# Paired replacements in a minibinder against ribosomal protein S17e

The target was 30S ribosomal protein S17e from Chitinophagaceae.

Target sequence: MAYFIVTVKENKAGAKRRRKLVVVSRGKPEAMVSIQDMCRGTGFIPDYKTVNEITPHRYFKVVGALLGRTVNQSAA

Starting binder sequence: SAHERLIKEVEELIKSATDPEFKELLKYFLKAVKEDPERVKGFRIIFNILRRIAKGGSDSLPAFIENFQVFPQ

Co-folded model of the target and the binder:
Amino acid sequence: MAYFIVTVKENKAGAKRRRKLVVVSRGKPEAMVSIQDMCRGTGFIPDYKTVNEITPHRYFKVVGALLGRTVNQSAA
Amino acid sequence: SAHERLIKEVEELIKSATDPEFKELLKYFLKAVKEDPERVKGFRIIFNILRRIAKGGSDSLPAFIENFQVFPQ
């Protein structure tokens, strides 16, 4: 299994939010499909040129930050 | 502290894990936890997933995160 990161952007004018999304897949083609599926209907668009393979260490640091952001938003 | 408790729990899970590849994955996780004490709440969520994987051999981390990933509404 390999680990991938991508930047996704909010599909709206003005105050665009950007987030990192990470996936685990057999390879890059499978990761691209998963990224597309995860973004479908969310209002975010993947920046596919930012799709890169990462280490498991980087994966955990990114997921830790993403989950921390989600907890803070739900507390607001 | 919650950070110190999490480190201890990860170290204990590493000791009890039998799969060498899973042990290596947990060591990467431990490194990330040690480097970012301010992220302890996020890492706690990940740890709960890793502990369930260790017990039941459930789905991989990406399947779980994909099923519960929340974008702002």

Every structure and binding outcome below was predicted by computation, and none was measured.

## 1. I46->W and F71->D

Of the starting design and its variant carrying I46->W and F71->D, the better predicted binder was by far the starting design, which remained the parent. Binder I46, in helix 3, had rested against target F60, V63 and L67, and F71, in the binder's tail, against target R19, T42 and F44. The variant could not be placed reliably. Tryptophan may have crowded the first patch, while aspartate offered the second a charge in place of a ring.

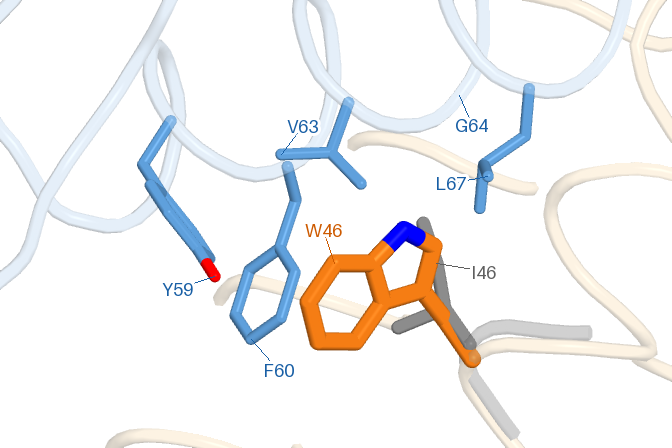
I46->W overlaid on the parent's pose, with the old side chain gray, the new one orange, and target Y59, F60, V63, G64 and L67 blue. Each close-up shows one of several predicted models, with close polar atoms joined by dashes; a bond that most other predictions lack is treated as absent in the text.

## 2. I46->V and V70->A

With I46->V and V70->A, predicted binding worsened sharply. Both replacements trimmed nonpolar side chains, one facing target F60, V63 and L67, the other only grazing target T70. No dependable complex emerged, so lost hydrophobic packing was only a plausible explanation.

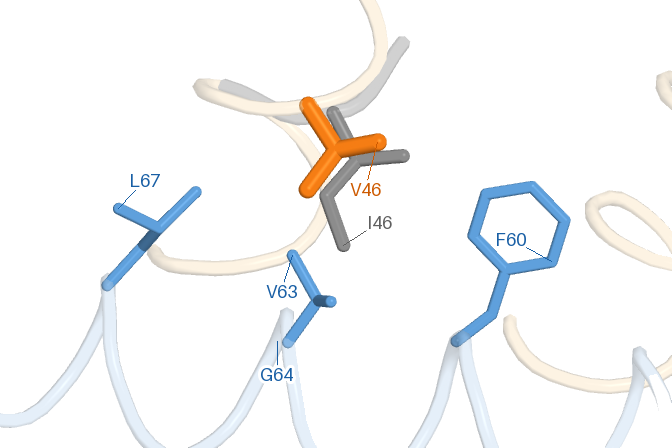
I46->V beside target F60, V63, G64 and L67.

## 3. P62->V and F71->Y

P62->V and F71->Y, applied to the parent, yielded a looser predicted binder. Binder P62, in helix 4, had merely brushed target V24 and Y59, whereas F71 had lain against target R19, T42 and F44. The variant's placement was uncertain. Losing proline's backbone constraint or adding a hydroxyl to a packed ring could each have contributed.

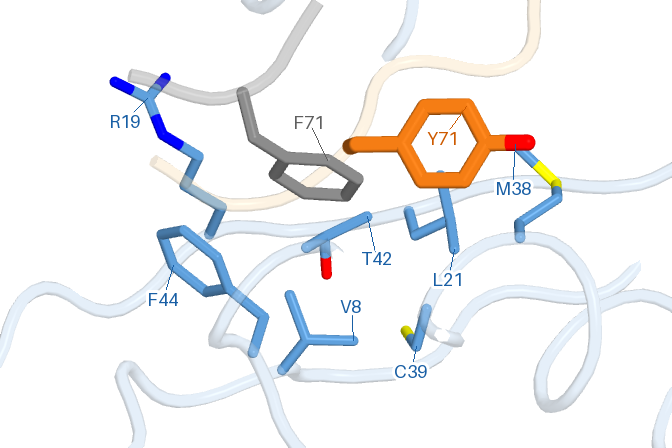
F71->Y overlaid on the parent's pose, near target R19, L21, M38, T42 and F44.

## 4. E35->R and R39->P

Setting E35->R and R39->P against the parent gave the parent a large predicted advantage. Binder E35, in helix 2, had formed a hydrogen bond with target H57 and a salt bridge with target K61, while loop residue R39 had touched target A65. No clear binding mode remained. Arginine may have repelled the lysine, and proline may have distorted the loop.

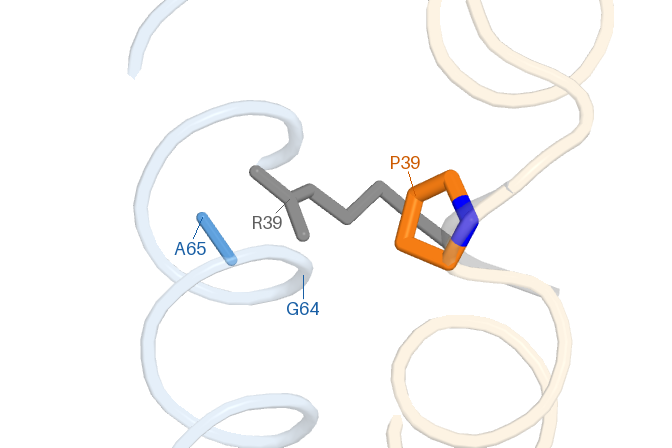
R39->P overlaid on the parent's pose, near target G64 and A65.

## 5. L25->I and R39->L

Between the parent and the variant with L25->I and R39->L, the better predicted binder was the variant, which became the new parent. In helix 2, I25 kept the contact with target F60 and added target M1. L39 met target A65 as arginine had, perhaps suiting that nonpolar residue better.

The binder also shifted. Its E35, D36 and L61 gained packing against target H57, K61 and M1, respectively, while its I46, L50 and F71 parted from target L67, F60 and R19. The gain could not be assigned to either replacement alone.

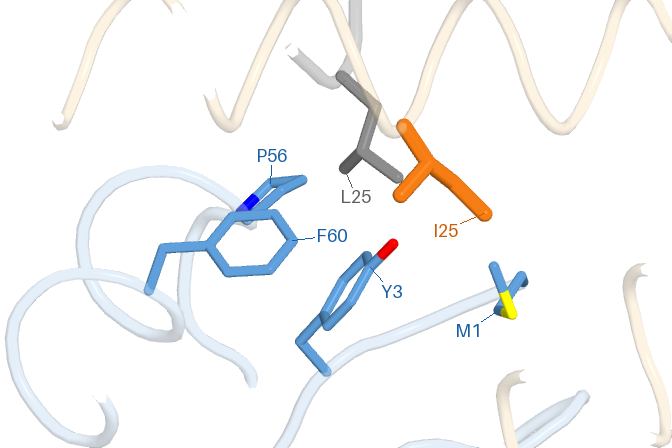
L25->I beside target M1, Y3, P56 and F60.

## 6. Q69->K and P72->L

With Q69->K and P72->L in the tail, predicted binding improved, and both were carried forward. Binder P72 had touched target R19, K20 and L66. L72 packed against target K20, V22, V62 and L66, and its backbone formed hydrogen bonds with target R19 and the backbone of K20. Unlike proline, leucine has an amide hydrogen to donate, which may have helped the tail pair with the target's strand.

Binder K69 kept target M38 and reached S34, but gave up glutamine's contacts with target V23 and V24, including a hydrogen bond. Binder E35 also left target H57, and F71 left target F44. The gains apparently outweighed these losses.

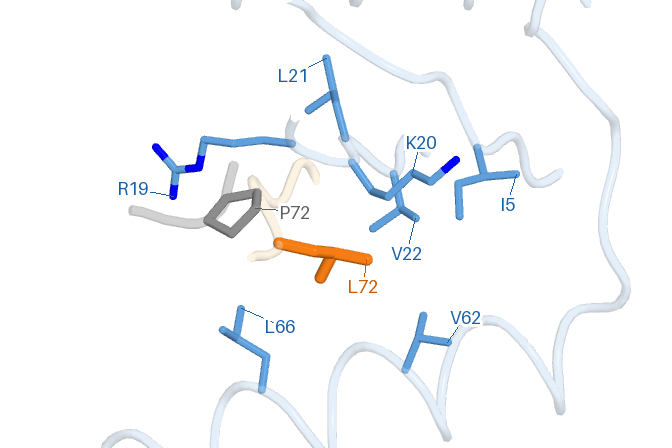
P72->L beside target R19, K20, V22, V62 and L66.

## 7. F29->R and F71->L

F29->R and F71->L together yielded a much looser predicted binder. In the parent, F29 of helix 2 had met target F60, and F71 had met target L21 and M38. The variant had no trustworthy pose. A charge beside the target's ring was probably costly, and leucine may have covered less surface than phenylalanine.

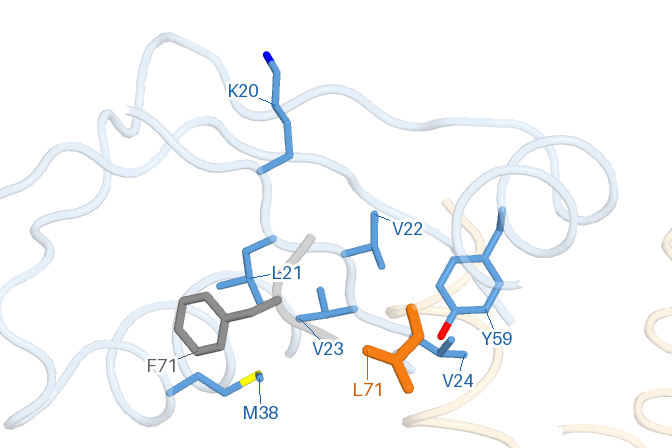
F71->L overlaid on the parent's pose, near target K20, L21, V22 and M38.

## 8. L39->F and I46->H

For L39->F and I46->H versus the parent, the predicted advantage lay heavily with the parent. Binder L39 had contacted target A65, and I46 target F60 and V63, but the new contacts could not be established. Histidine was probably too polar or ill-shaped for its patch, and phenylalanine may have been too bulky in the loop.

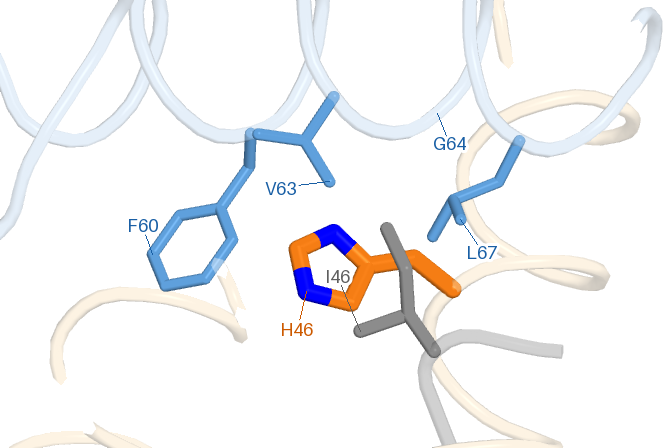
I46->H beside target F60, V63, G64 and L67.

## 9. F29->V and F43->L

Of the parent and the variant with F29->V and F43->L, the parent was predicted to bind far better. Binder F29 had leaned on target F60, and F43, in helix 3, on target K61 and G64. The variant found no convincing position. Both replacements stayed hydrophobic, suggesting that ring size or shape mattered at one or both sites.

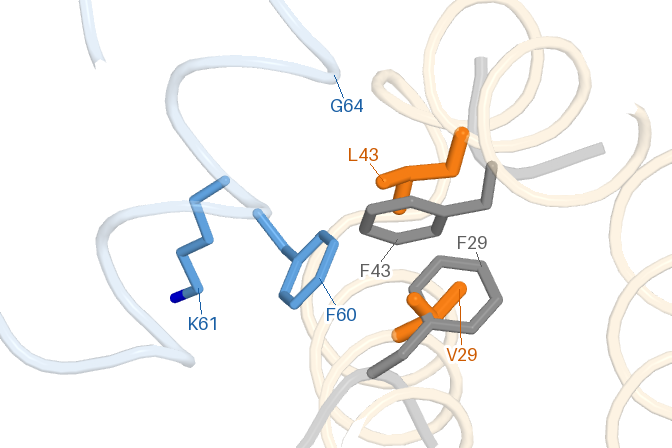
F43->L and F29->V beside target F60, K61 and G64.

## 10. F29->N and F71->Y

After F29->N and F71->Y, predicted binding fell steeply. The replacements brought polar groups to positions that had faced target F60 and target L21 and M38, respectively. Burying such groups without partners is costly, although the modelled complex was too uncertain to confirm that cause.

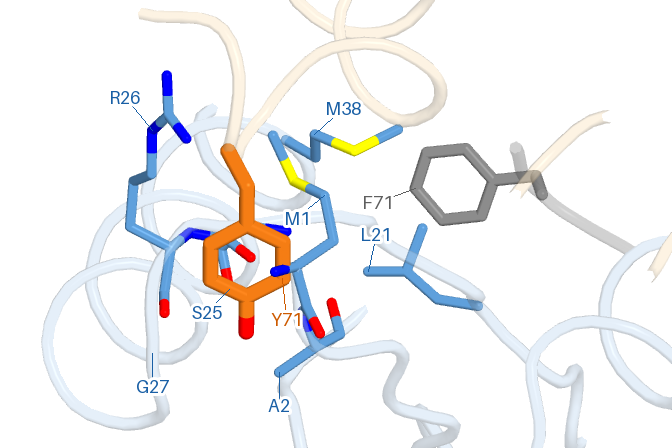
F71->Y overlaid on the parent's pose, near target M1, L21, S25, R26 and M38.

## 11. Y28->H and P62->D

Y28->H and P62->D yielded a tighter predicted binder, which became the parent. In helix 2, H28 preserved tyrosine's packing against target P56. Binder P62 had lacked a consistent partner, whereas D62 formed a salt bridge with target R26. That charge pair was a likely contributor, though it was never tested alone. Meanwhile, binder I25 traded target F60 for M1, and binder E35 exchanged its salt bridge to target K61 for a hydrogen bond to H57.

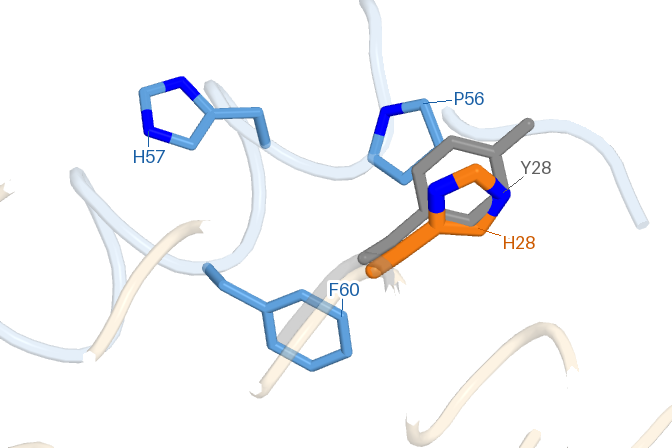
Y28->H beside target P56, H57 and F60.

## 12. F29->H and V70->T

Comparing F29->H and V70->T with the parent gave the parent a wide predicted lead. Binder F29 had adjoined target F60, while V70 had touched target V63 and shared a backbone hydrogen bond with target V22. The variant's arrangement was unresolved. Both replacements roughly preserved shape, so added polarity was a reasonable suspect.

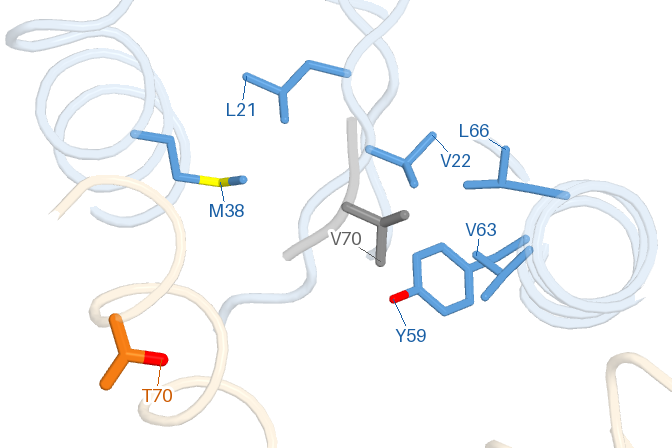
V70->T overlaid on the parent's pose, near target L21, V22, Y59, V63 and L66.

## 13. F68->L and F71->Y

Between the parent and the variant with F68->L and F71->Y, the parent was the better predicted binder. In the tail, L68 kept a backbone hydrogen bond to target Y59 but lost the ring's packing there. Binder F71 had nestled among target R19, L21, M38 and C39, whereas Y71 only skimmed target M38 and L66.

Although binder L61 gained target R26, K69 lost target V23, and the backbones of V70 and L72 lost hydrogen bonds to target V22 and R19. The tail seemed to have loosened along the strand.

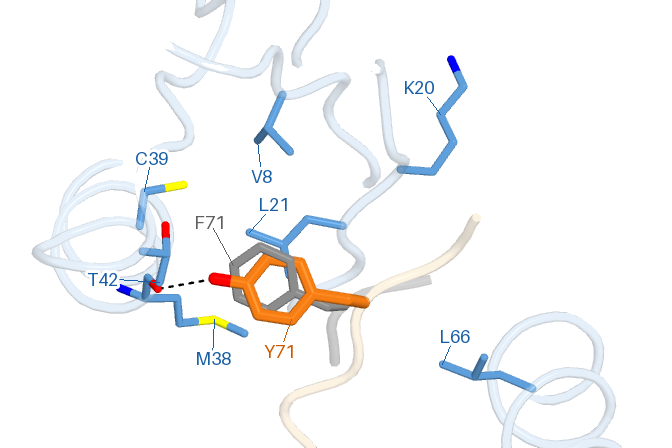
F71->Y beside target L21, M38, C39 and L66.

## 14. K41->H and I46->E

With K41->H and I46->E in helix 3, predicted binding worsened greatly. Binder K41 had scarcely reached target N72, while I46 had sat against target F60 and V63. No reliable pose was obtained, but a carboxylate on that nonpolar patch seemed the likelier cause.

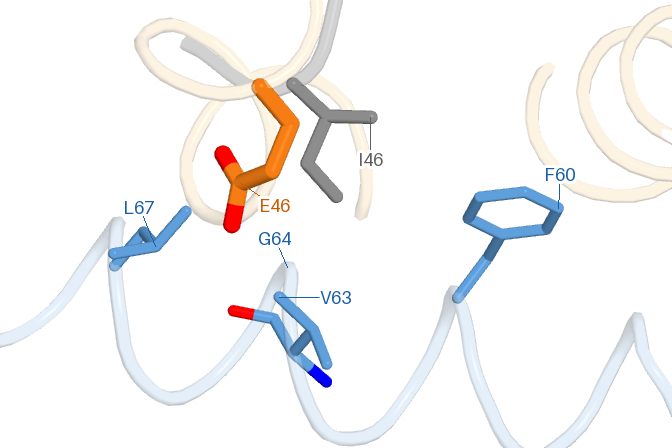
I46->E overlaid on the parent's pose, near target F60, V63, G64 and L67.

## 15. F64->W and F71->Y

F64->W and F71->Y produced a far weaker predicted binder. In helix 4, W64 retained phenylalanine's contacts with target Y3, V24 and F60 and added Y59. Binder Y71 kept target L21 and formed a hydrogen bond to the backbone of target M38, but no longer packed against R19, M38 or C39.

Binder E21 took over from I25 against target M1, I65 left target R26, and L72 lost its hydrogen bond to target R19. The larger rings may have displaced their neighbors at a cost the new contacts could not repay.

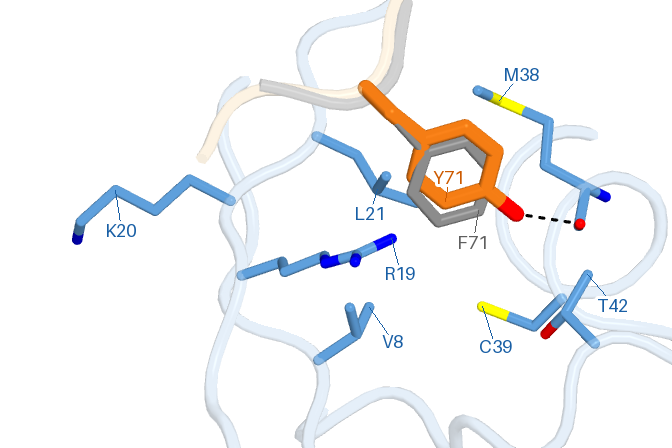
F71->Y beside target R19, L21, M38 and C39.

## 16. I46->V and F64->H

For I46->V and F64->H versus the parent, the prediction strongly favored the parent. Binder V46 kept target F60 but lost V63, and H64 kept target V24 but lost Y3 and F60. Elsewhere, binder I25 moved from target M1 to F60 and K31 gained target H57, while L39 and I65 lost target K61 and S25. Thinner hydrophobic packing at both replaced positions probably explained the decline.

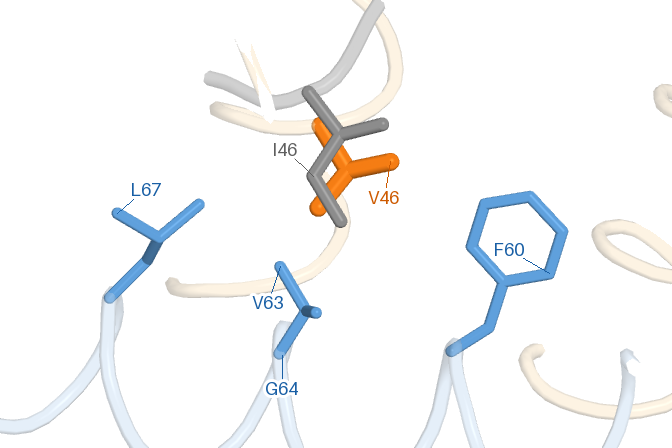
I46->V beside target F60, V63, G64 and L67.

## What the predictions favor

The best design was variant 11, which combined L25->I, Y28->H, R39->L, P62->D, Q69->K and P72->L and was predicted to bind far better than the starting design.

Final binder sequence: SAHERLIKEVEELIKSATDPEFKEILKHFLKAVKEDPELVKGFRIIFNILRRIAKGGSDSLDAFIENFKVFLQ

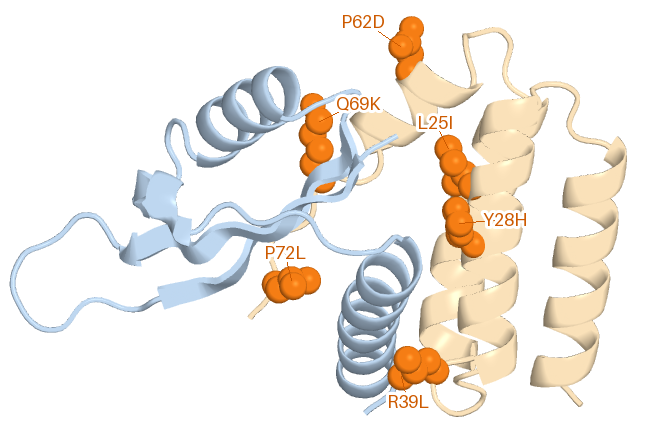
The final complex, with the target pale blue, the binder pale orange, and side chains that differ from the start as orange spheres.

The final interface was modelled with confidence, but replacements always came in pairs, so preferences at single positions remain inferences.

Around target F60, the predictions favor close hydrophobic packing, with phenylalanine at binder positions 29, 43 and 64 and isoleucine at 46. Along the target strand from R19 to V24, they favor a tail that combines backbone hydrogen bonds with the nonpolar side chains of F68, V70, F71 and L72. They also favor acidic binder residues opposite basic target ones, D36 for K61 and D62 for R26, and accommodate aliphatic side chains at binder positions 25 and 39.

The changes to avoid are added polarity, charge or altered size in the hydrophobic anchors. Every variant that replaced binder F29, I46 or F71 was predicted to bind less well, even when the replacement was as modest as valine for isoleucine or tyrosine for phenylalanine.